# Shaping a minibinder for a DUF4286 protein

Target, a DUF4286 domain-containing protein from Flavobacteriales: MRQISFNRRSNRILYNITISLEARIFPEWLAFMKENHIPKVFETGCFSGYKICRIIDESTKNYSVSLQYFAVNEEKFRLYSKEFAPSLQMEYSVRFGSNAPAFTTVLHALEEGEIASEIEPSKN

Starting binder, 82 residues: GLTVDELIEKLKEKSGKSSEIKQILNALEVYRKYGGKVDLKKLSEIFKEYVEQQGSMEDEEAKKLREEAFNLIDELLEKAKQ

In silico complex, binder last:
Amino acid sequence: MRQISFNRRSNRILYNITISLEARIFPEWLAFMKENHIPKVFETGCFSGYKICRIIDESTKNYSVSLQYFAVNEEKFRLYSKEFAPSLQMEYSVRFGSNAPAFTTVLHALEEGEIASEIEPSKN
Amino acid sequence: GLTVDELIEKLKEKSGKSSEIKQILNALEVYRKYGGKVDLKKLSEIFKEYVEQQGSMEDEEAKKLREEAFNLIDELLEKAKQ
């Protein structure tokens, strides 16, 4: 077993948003998010990246997704929450509040790691 | 009378040091963007909900501007029923 390669990541706030929608709405929802909403979130300077994942859950008929934003730090997340999130949440609600309701969970990353890549054997 | 665009400009002139006025401005810009694109009654309800949730009751000018915005939105909703 190889030692896990360390990332130089500080503790992070992960701003996780779970969205429930019908599969037929997903292309329109994704277009709005990528072309409109996410760019505005990043214009605030409070986040360093994002990930959109499909939630695989065999017990539901809905097409659920997780959108995670990686906050730059706790101070920036608090700034985002107080100064920017309300109007962005309003715009989301206007467009998708009924068709793609969203649930927010704020996460503090406690630990992460990865399995180190195999060290290439000597070529000599 | 007063249009959405005119109220937005008025709010921009007054938003410098007041986060409450800026909250009204931001919500009204969303309202303008989606006016005519979604159900107007629903849009009006969402606007009022967001402004009321975010507003402080301490800034008297912001209270007056909020009332002005709500009256405009109610007027527009009433006209759309005709």
């Amino acid at each position: 077993m190889r030692q896990i390669s360390f990332n130089r990541r500080s503790n992070r706030i992960l701003y996780n948003i779970t969205i429930s929608l019908e599969a037929r709405i997903f292309p329109e929802w994704l277009a709005f998010m990528k072309e409109n909403h996410i760019p505005k979130v990043f214009e605030t300077g409070c986040f360093s990246g994002y990930k959109i994942c499909r939630i695989i859950d065999e017990s539901t008929k809905n097409y659920s997704v997780s959108l995670q934003y990686f906050a730059v730090n706790e101070e920036k997340f608090r700034l985002y929450s107080k100064e920017f999130a309300p109007s962005l949440q309003m715009e989301y609600s206007v467009r998708f509040g009924s068709n793609a309701p969203a649930f927010t969970t704020v996460l503090h990353a406690l630990e992460e790691g990865e399995i180190a890549s195999e060290i290439e054997p000597s070529k000599n | 009378g007063l249009t959405v665009d005119e109220l937005i400009e008025k709010l921009k002139e007054k938003s410098g040091k007041s986060s409450e006025i800026k909250q009204i401005l931001n919500a009204l810009e969303v309202y303008r963007k989606y006016g005519g694109k979604v159900d107007l009654k629903k849009l009006s309800e969402i606007f009022k909900e967001y402004v009321e949730q975010q507003g402080s009751m301490e800034d008297e000018e912001a209270k007056k501007l909020r009332e002005e915005a709500f009256n405009l939105i109610d007027e527009l909703l009433e006209k759309a029923k005709q």

The site is a helical surface of the target, mainly Lys82 to Val94, facing binder helices 2 and 3. Structures and effects all come from computational prediction, and none is measured. Mutations are always in the binder, and each variant is compared with the template, the best design so far.

## The surface around target Met90 and Val94

Q: Does Ala27Gly + Tyr34Trp + Lys42Phe leave predicted binding better or worse?

A: Much worse, with no reliable pose. Binder Ala27 rests on target Met90, while Tyr34 hydrogen-bonds to target Glu91 and covers Val94. Glycine may loosen the helix, and tryptophan lacks tyrosine's hydroxyl.

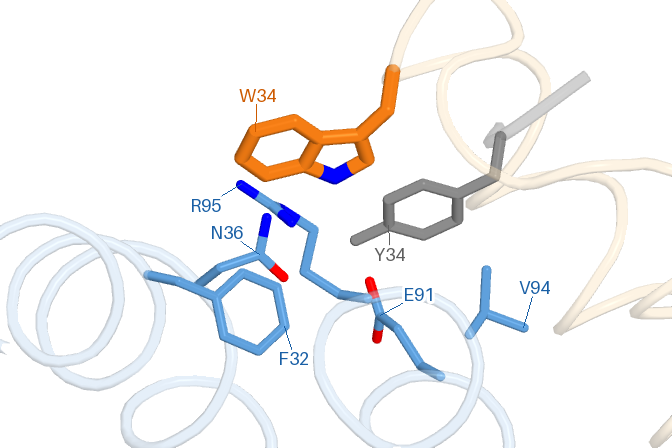
Tyr34Trp overlaid on the template pose near target Glu91 and Val94, with the old side chain gray, the new one orange and target residues blue. The close-ups each come from a single predicted structure, whose polar contacts are dashed; the text follows the consensus of the predictions, so the two can differ.

Q: What is the net predicted effect of Ala27Tyr + Lys33Glu + Ile46Ala?

A: A large loss, and the binder cannot be placed confidently. Glutamate would turn binder Lys33's salt bridge with target Glu91 into repulsion, despite suiting nearby target Lys40. Alanine also shortens binder Ile46's reach toward target Met90, Ser93 and Val94.

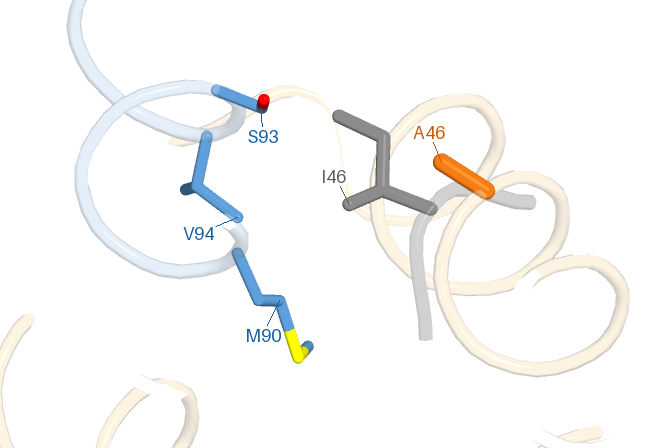
Ile46Ala overlaid on the template pose, with target Met90, Ser93 and Val94.

Q: Is Tyr34His + Val38Ile + Lys42Tyr predicted to bind more strongly, more weakly or the same?

A: Far more weakly, with an uncertain pose. Histidine may fall short of target Glu91, and isoleucine may crowd the spot where binder loop residue Val38 meets target Val94. Binder Lys42 only grazes target Ser98.

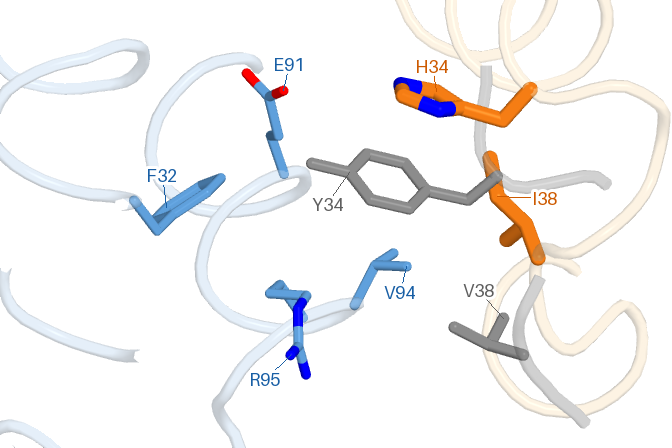
Tyr34His + Val38Ile overlaid on the template pose, with target Phe32, Glu91 and Val94.

Q: Does Ala27Glu + Val38Asn + Phe47Asn damage predicted binding?

A: It does, severely, leaving no dependable complex. All three mutations put polar groups where the binder touches target Met90 or Val94. Such groups probably give up water without finding a partner.

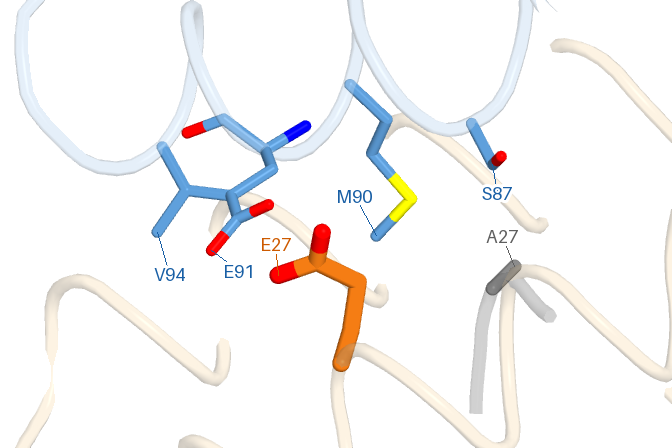
Ala27Glu overlaid on the template pose, with target Ser87, Met90 and Glu91.

Q: Is binding predicted to be better with Val30Thr + Lys42Arg + Phe47Met?

A: No, far worse, and the pose is unresolved. Binder Val30 and Phe47 both lie against target Met90. Threonine adds polarity and methionine replaces a rigid ring with a flexible chain, either of which could spoil the fit.

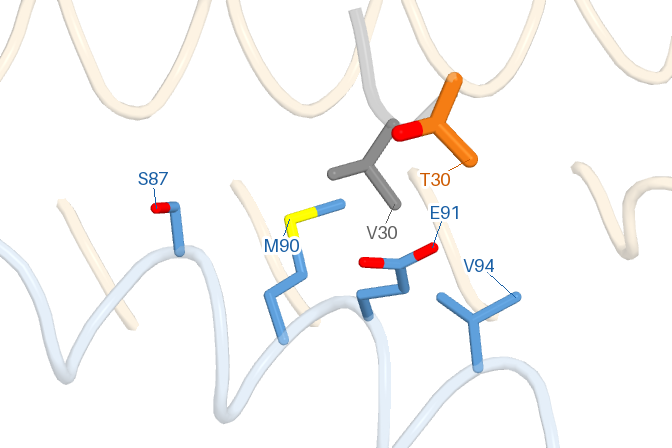
Val30Thr overlaid on the template pose, with target Met90 and Glu91.

Q: In brief, what is the expected effect of Ala27Leu + Leu43Lys + Phe47Leu?

A: Binding is expected to diminish sharply, with no trustworthy placement. Lysine brings a charge to binder Leu43's hydrophobic contact with target Val94, a plausible cost. Both new leucines also alter residues that face target Met90.

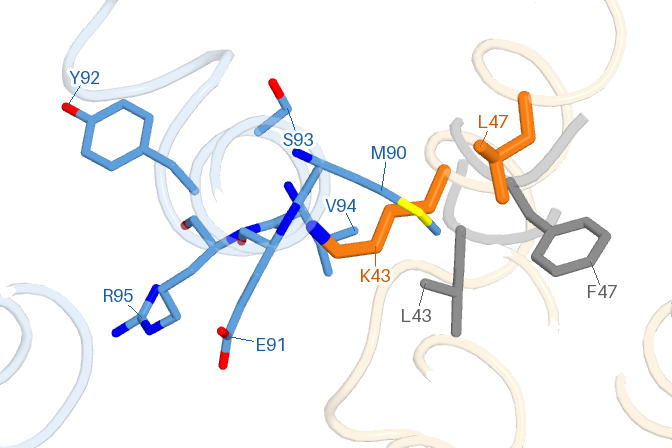
Leu43Lys + Phe47Leu overlaid on the template pose, with target Met90 and Val94.

Q: Is predicted binding better or worse after Asn26Gln + Tyr34Trp + Ile46Glu?

A: Much worse, again without a settled pose. Binder Asn26 hardly reaches target Ser87, so likelier causes are the missing hydroxyl beside target Glu91 and the new charge beside target Met90 and Val94.

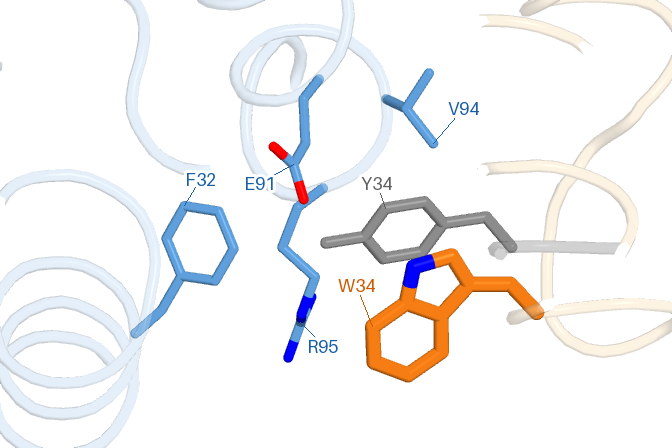
Tyr34Trp overlaid on the template pose, with target Phe32, Glu91 and Val94.

## Along binder helix 2

Q: What net effect is predicted for Asn26Arg + Lys33Gly + Phe47Leu?

A: A net loss, with the pose in doubt. Glycine removes the salt bridge to target Glu91, and leucine removes a ring from target Met90. The arginine's own effect cannot be separated from these.

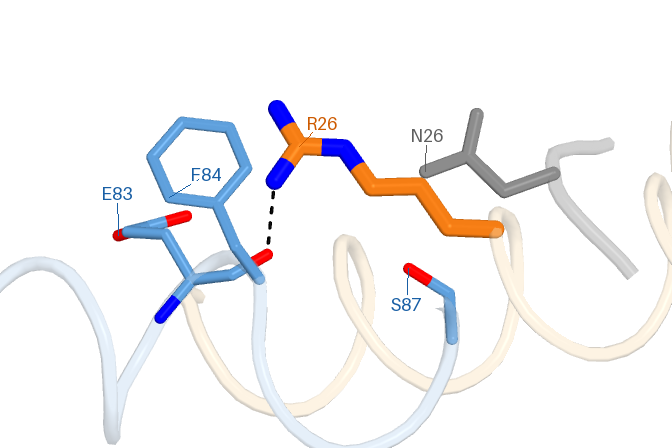
Asn26Arg with target Glu83, Phe84 and Ser87.

Q: Sort Lys22Arg + Asn26Arg + Leu76Met: stronger, weaker or unchanged predicted binding?

A: Much stronger, and this becomes the template. Binder Lys22 had no lasting contact and Asn26 very little, but both arginines form salt bridges with target Glu83. Binder Arg26 also hydrogen-bonds to that residue's backbone and lies against target Phe84 and Ser87. Binder Met76 stays off the interface.

Arginine's long reach and multiple hydrogen-bond donors probably suit this acidic spot, which suggests that the previous variant suffered from its other mutations.

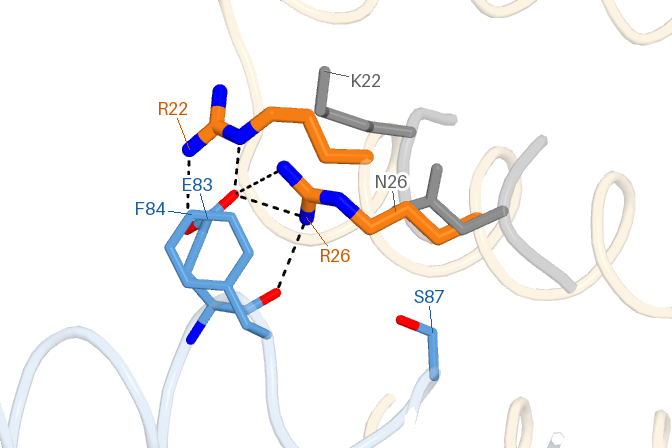
Asn26Arg + Lys22Arg with target Glu83, Phe84 and Ser87.

Q: Does Gln23Arg + Glu58Thr harm predicted binding?

A: It does, greatly, and no pose is convincing. Binder Gln23 hydrogen-bonds to the backbone of target Lys82 and Glu83, while binder loop residue Glu58 has no stable target contact. These contacts do not reveal which mutation is responsible.

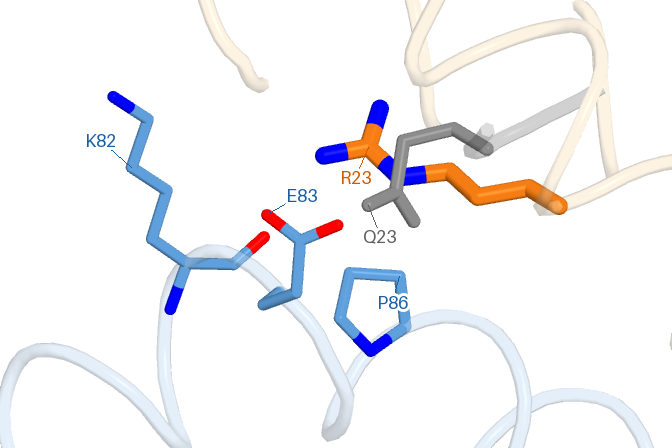
Gln23Arg overlaid on the template pose, with target Lys82, Glu83 and Pro86.

## Around target Pro86 and Met90

Q: Does Ala27Met + Tyr50Phe give better predicted binding?

A: Yes, better, and both mutations join the template. Binder Ala27 now only brushes target Met90, whereas methionine spans target Pro86, Ser87 and Met90. Binder Phe50 gives up tyrosine's hydrogen bonds to target Ser93 and the Gln89 backbone, along with its Pro86 contact, yet still covers target Gln89, Met90 and Ser93. Fuller nonpolar packing may outweigh those losses.

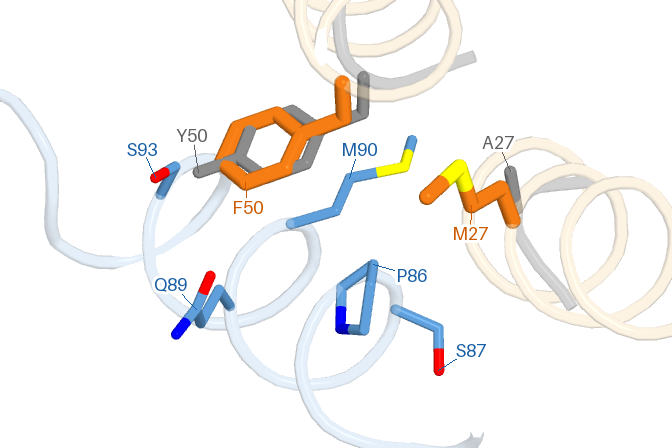
Tyr50Phe + Ala27Met with target Pro86, Ser87, Gln89, Met90 and Ser93.

Q: Briefly, what should be expected of Lys17Arg + Gln23Arg + Ile46Thr?

A: Enhanced binding is expected, and all three are carried forward. Binder Arg23 keeps the backbone hydrogen bond to target Lys82 and the Pro86 contact, but lets go of target Glu83. Binder Thr46 keeps target Val94 and loses Ser93, while Arg17 makes no steady contact.

Binder Ser19 now meets target Lys82, and binder Val30 meets target Ser87, so a subtle reseating may explain the gain. Arg23 is evidently acceptable here, pointing to Glu58Thr or the different context for the earlier loss.

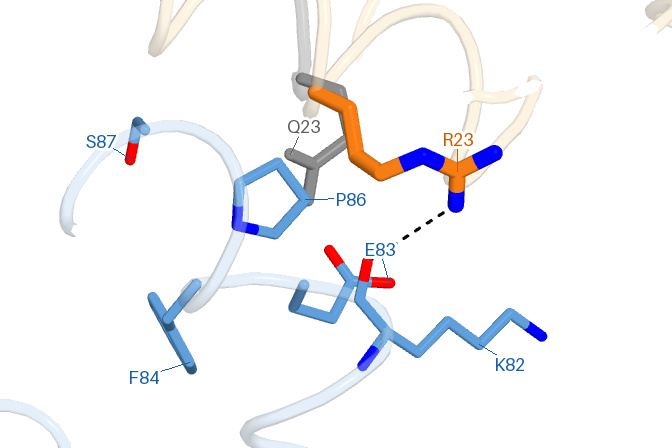
Gln23Arg with target Lys82, Glu83 and Pro86.

Q: Does Met27Pro + Val30Leu + Phe50Leu leave predicted binding better or worse?

A: Far worse. Proline, a poor fit within helices, retains only target Met90, and binder Leu50 loses steady contact. The pose shifts, with binder Leu30 reaching target Val94 and binder Arg26 pairing with target Glu91. Binder Arg22's salt bridge and Arg23's hydrogen bond disappear, apparently costing more than the new contacts return.

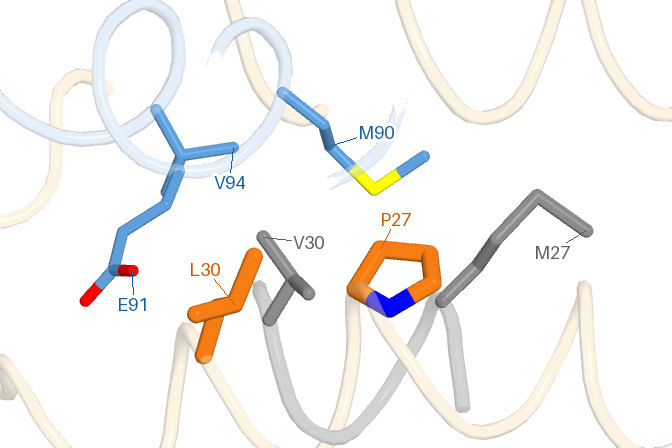
Val30Leu + Met27Pro with target Met90, Glu91 and Val94, the old binder laid onto the new pose.

Q: What is the net computed effect of Met27Leu + Thr46Trp + Phe50Ile?

A: A large loss. Binder Leu27 keeps methionine's partners, but Ile50 disengages. Binder Trp46 leaves target Val94 for Pro86, Gln89 and Met90, and binder Val38 and Leu43 lose Val94 too. The bulky ring may pry that end of the interface apart.

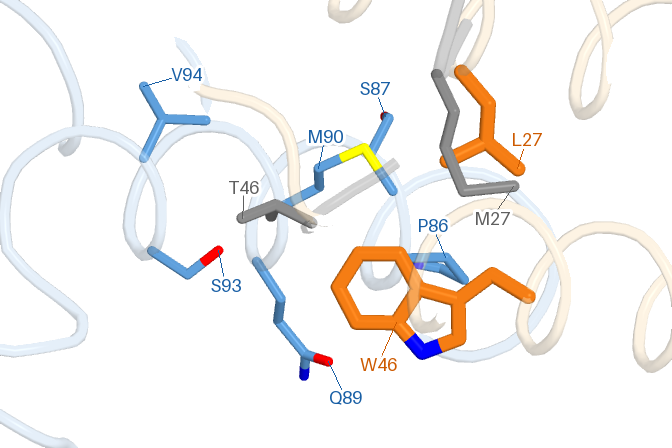
Met27Leu + Thr46Trp with target Pro86, Met90 and Val94.

## The flanks at target Glu83 and Glu91

Q: Is Arg26Tyr + Phe47Ile + Gln54Met predicted to be stronger, weaker or unchanged?

A: Much weaker, with no secure pose. Tyrosine cannot replace the salt bridge to target Glu83. The other mutations may disturb binder Phe47's packing on target Met90 and binder Gln54's on target Pro86.

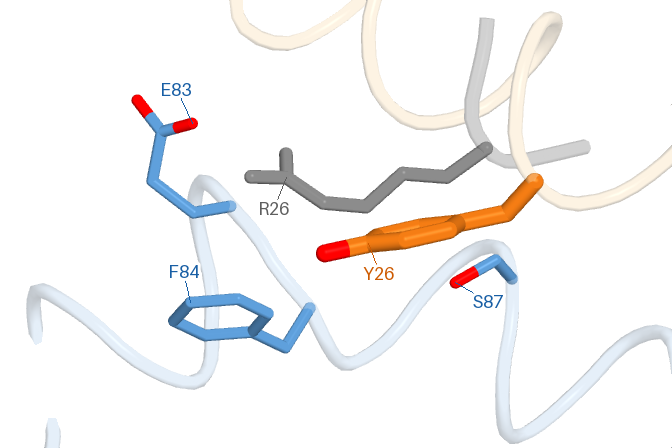
Arg26Tyr overlaid on the template pose, with target Glu83, Phe84 and Ser87.

Q: Does Ser19Gly + Arg26Gln damage predicted binding?

A: It does, heavily, leaving the placement uncertain. Glutamine is shorter than arginine and lacks the charge that complements target Glu83. Glycine also removes the side chain of binder Ser19, which touches target Lys82.

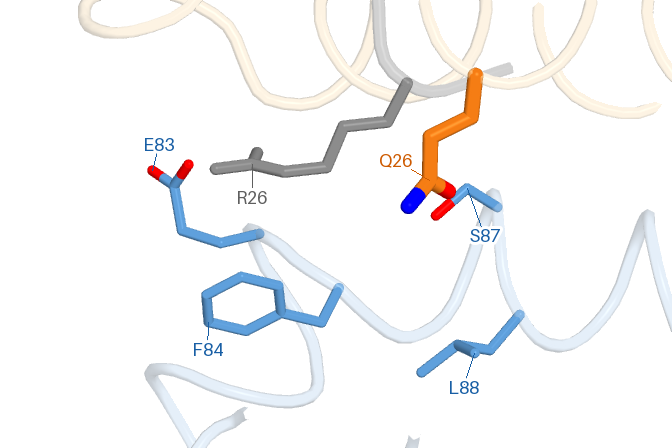
Arg26Gln overlaid on the template pose, with target Glu83, Phe84 and Ser87.

Q: Is predicted binding better with Arg26Gln + Leu43Glu + Phe50Leu?

A: No, far worse, and no reliable complex emerges. The variant neutralizes a partner of target Glu83, sets a charge against target Val94 and takes a ring off target Met90. Any of these could contribute.

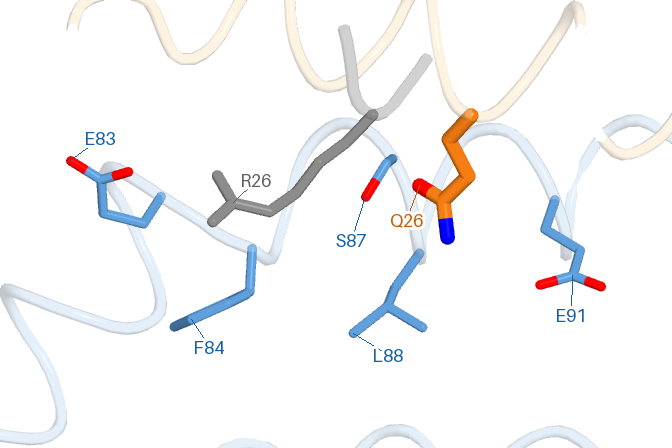
Arg26Gln overlaid on the template pose, with target Glu83, Phe84 and Ser87.

Q: In short, what effect is expected from Arg22His + Gln54Ile?

A: Greatly diminished binding is expected. Histidine, shorter and mostly neutral, loses the salt bridge to target Glu83, and isoleucine loses target Pro86. Binder Arg23 trades its backbone hydrogen bond for packing near target Lys82's positive charge, probably a poor exchange.

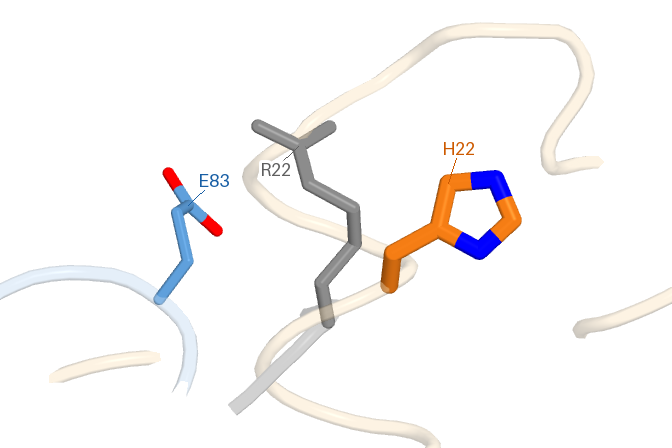
Arg22His with target Glu83.

Q: Does Tyr34Arg + Val38Ile + Phe47Tyr make predicted binding better or worse?

A: Much worse, with no credible pose. Arginine could pair with target Glu91, but may not replace the ring over target Val94. The added bulk at binder position 38 and hydroxyl at 47 could also upset nonpolar contacts.

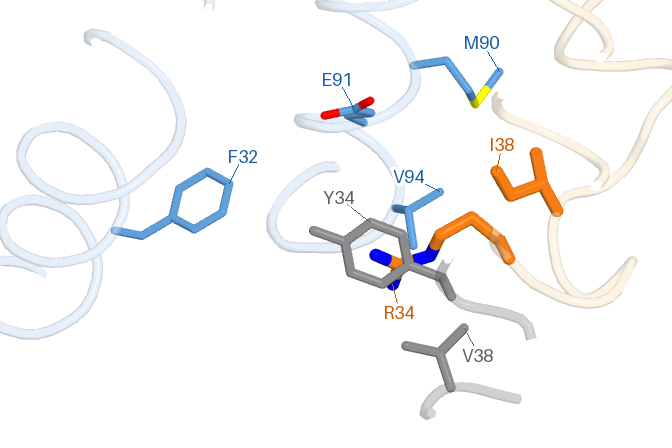
Tyr34Arg + Val38Ile overlaid on the template pose, with target Met90, Glu91 and Val94.

## The whole interface

The best design carries Lys17Arg + Lys22Arg + Gln23Arg + Asn26Arg + Ala27Met + Ile46Thr + Tyr50Phe + Leu76Met. It is predicted to bind far better than the starting binder, with a confidently modelled interface.

Final binder: GLTVDELIEKLKEKSGRSSEIRRILRMLEVYRKYGGKVDLKKLSETFKEFVEQQGSMEDEEAKKLREEAFNLIDEMLEKAKQ

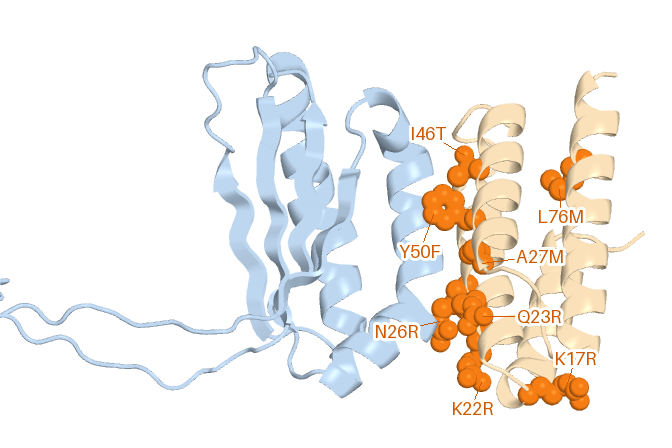
The final complex, with the target pale blue, the binder pale orange and the side chains that differ from the start as orange spheres.

Because mutations always came in groups, each position's role is an inference. At one end, the predictions favor arginines at binder positions 22 and 26 for target Glu83, with a hydrogen-bond donor at 23 for the target Lys82 backbone. In the middle, they favor nonpolar cover for target Met90 from binder Met27, Val30, Phe47 and Phe50, with binder Gln54 against target Pro86. At the other end, they favor binder Lys33 and Tyr34 for target Glu91, and modest, uncharged side chains such as binder Val38, Leu43 and Thr46 around target Val94.

They disfavor variants that put charges on the hydrophobic patch, remove partners of either glutamate, introduce glycine or proline into helix 2, or replace Tyr34, Phe47 or the aromatic ring at binder position 50.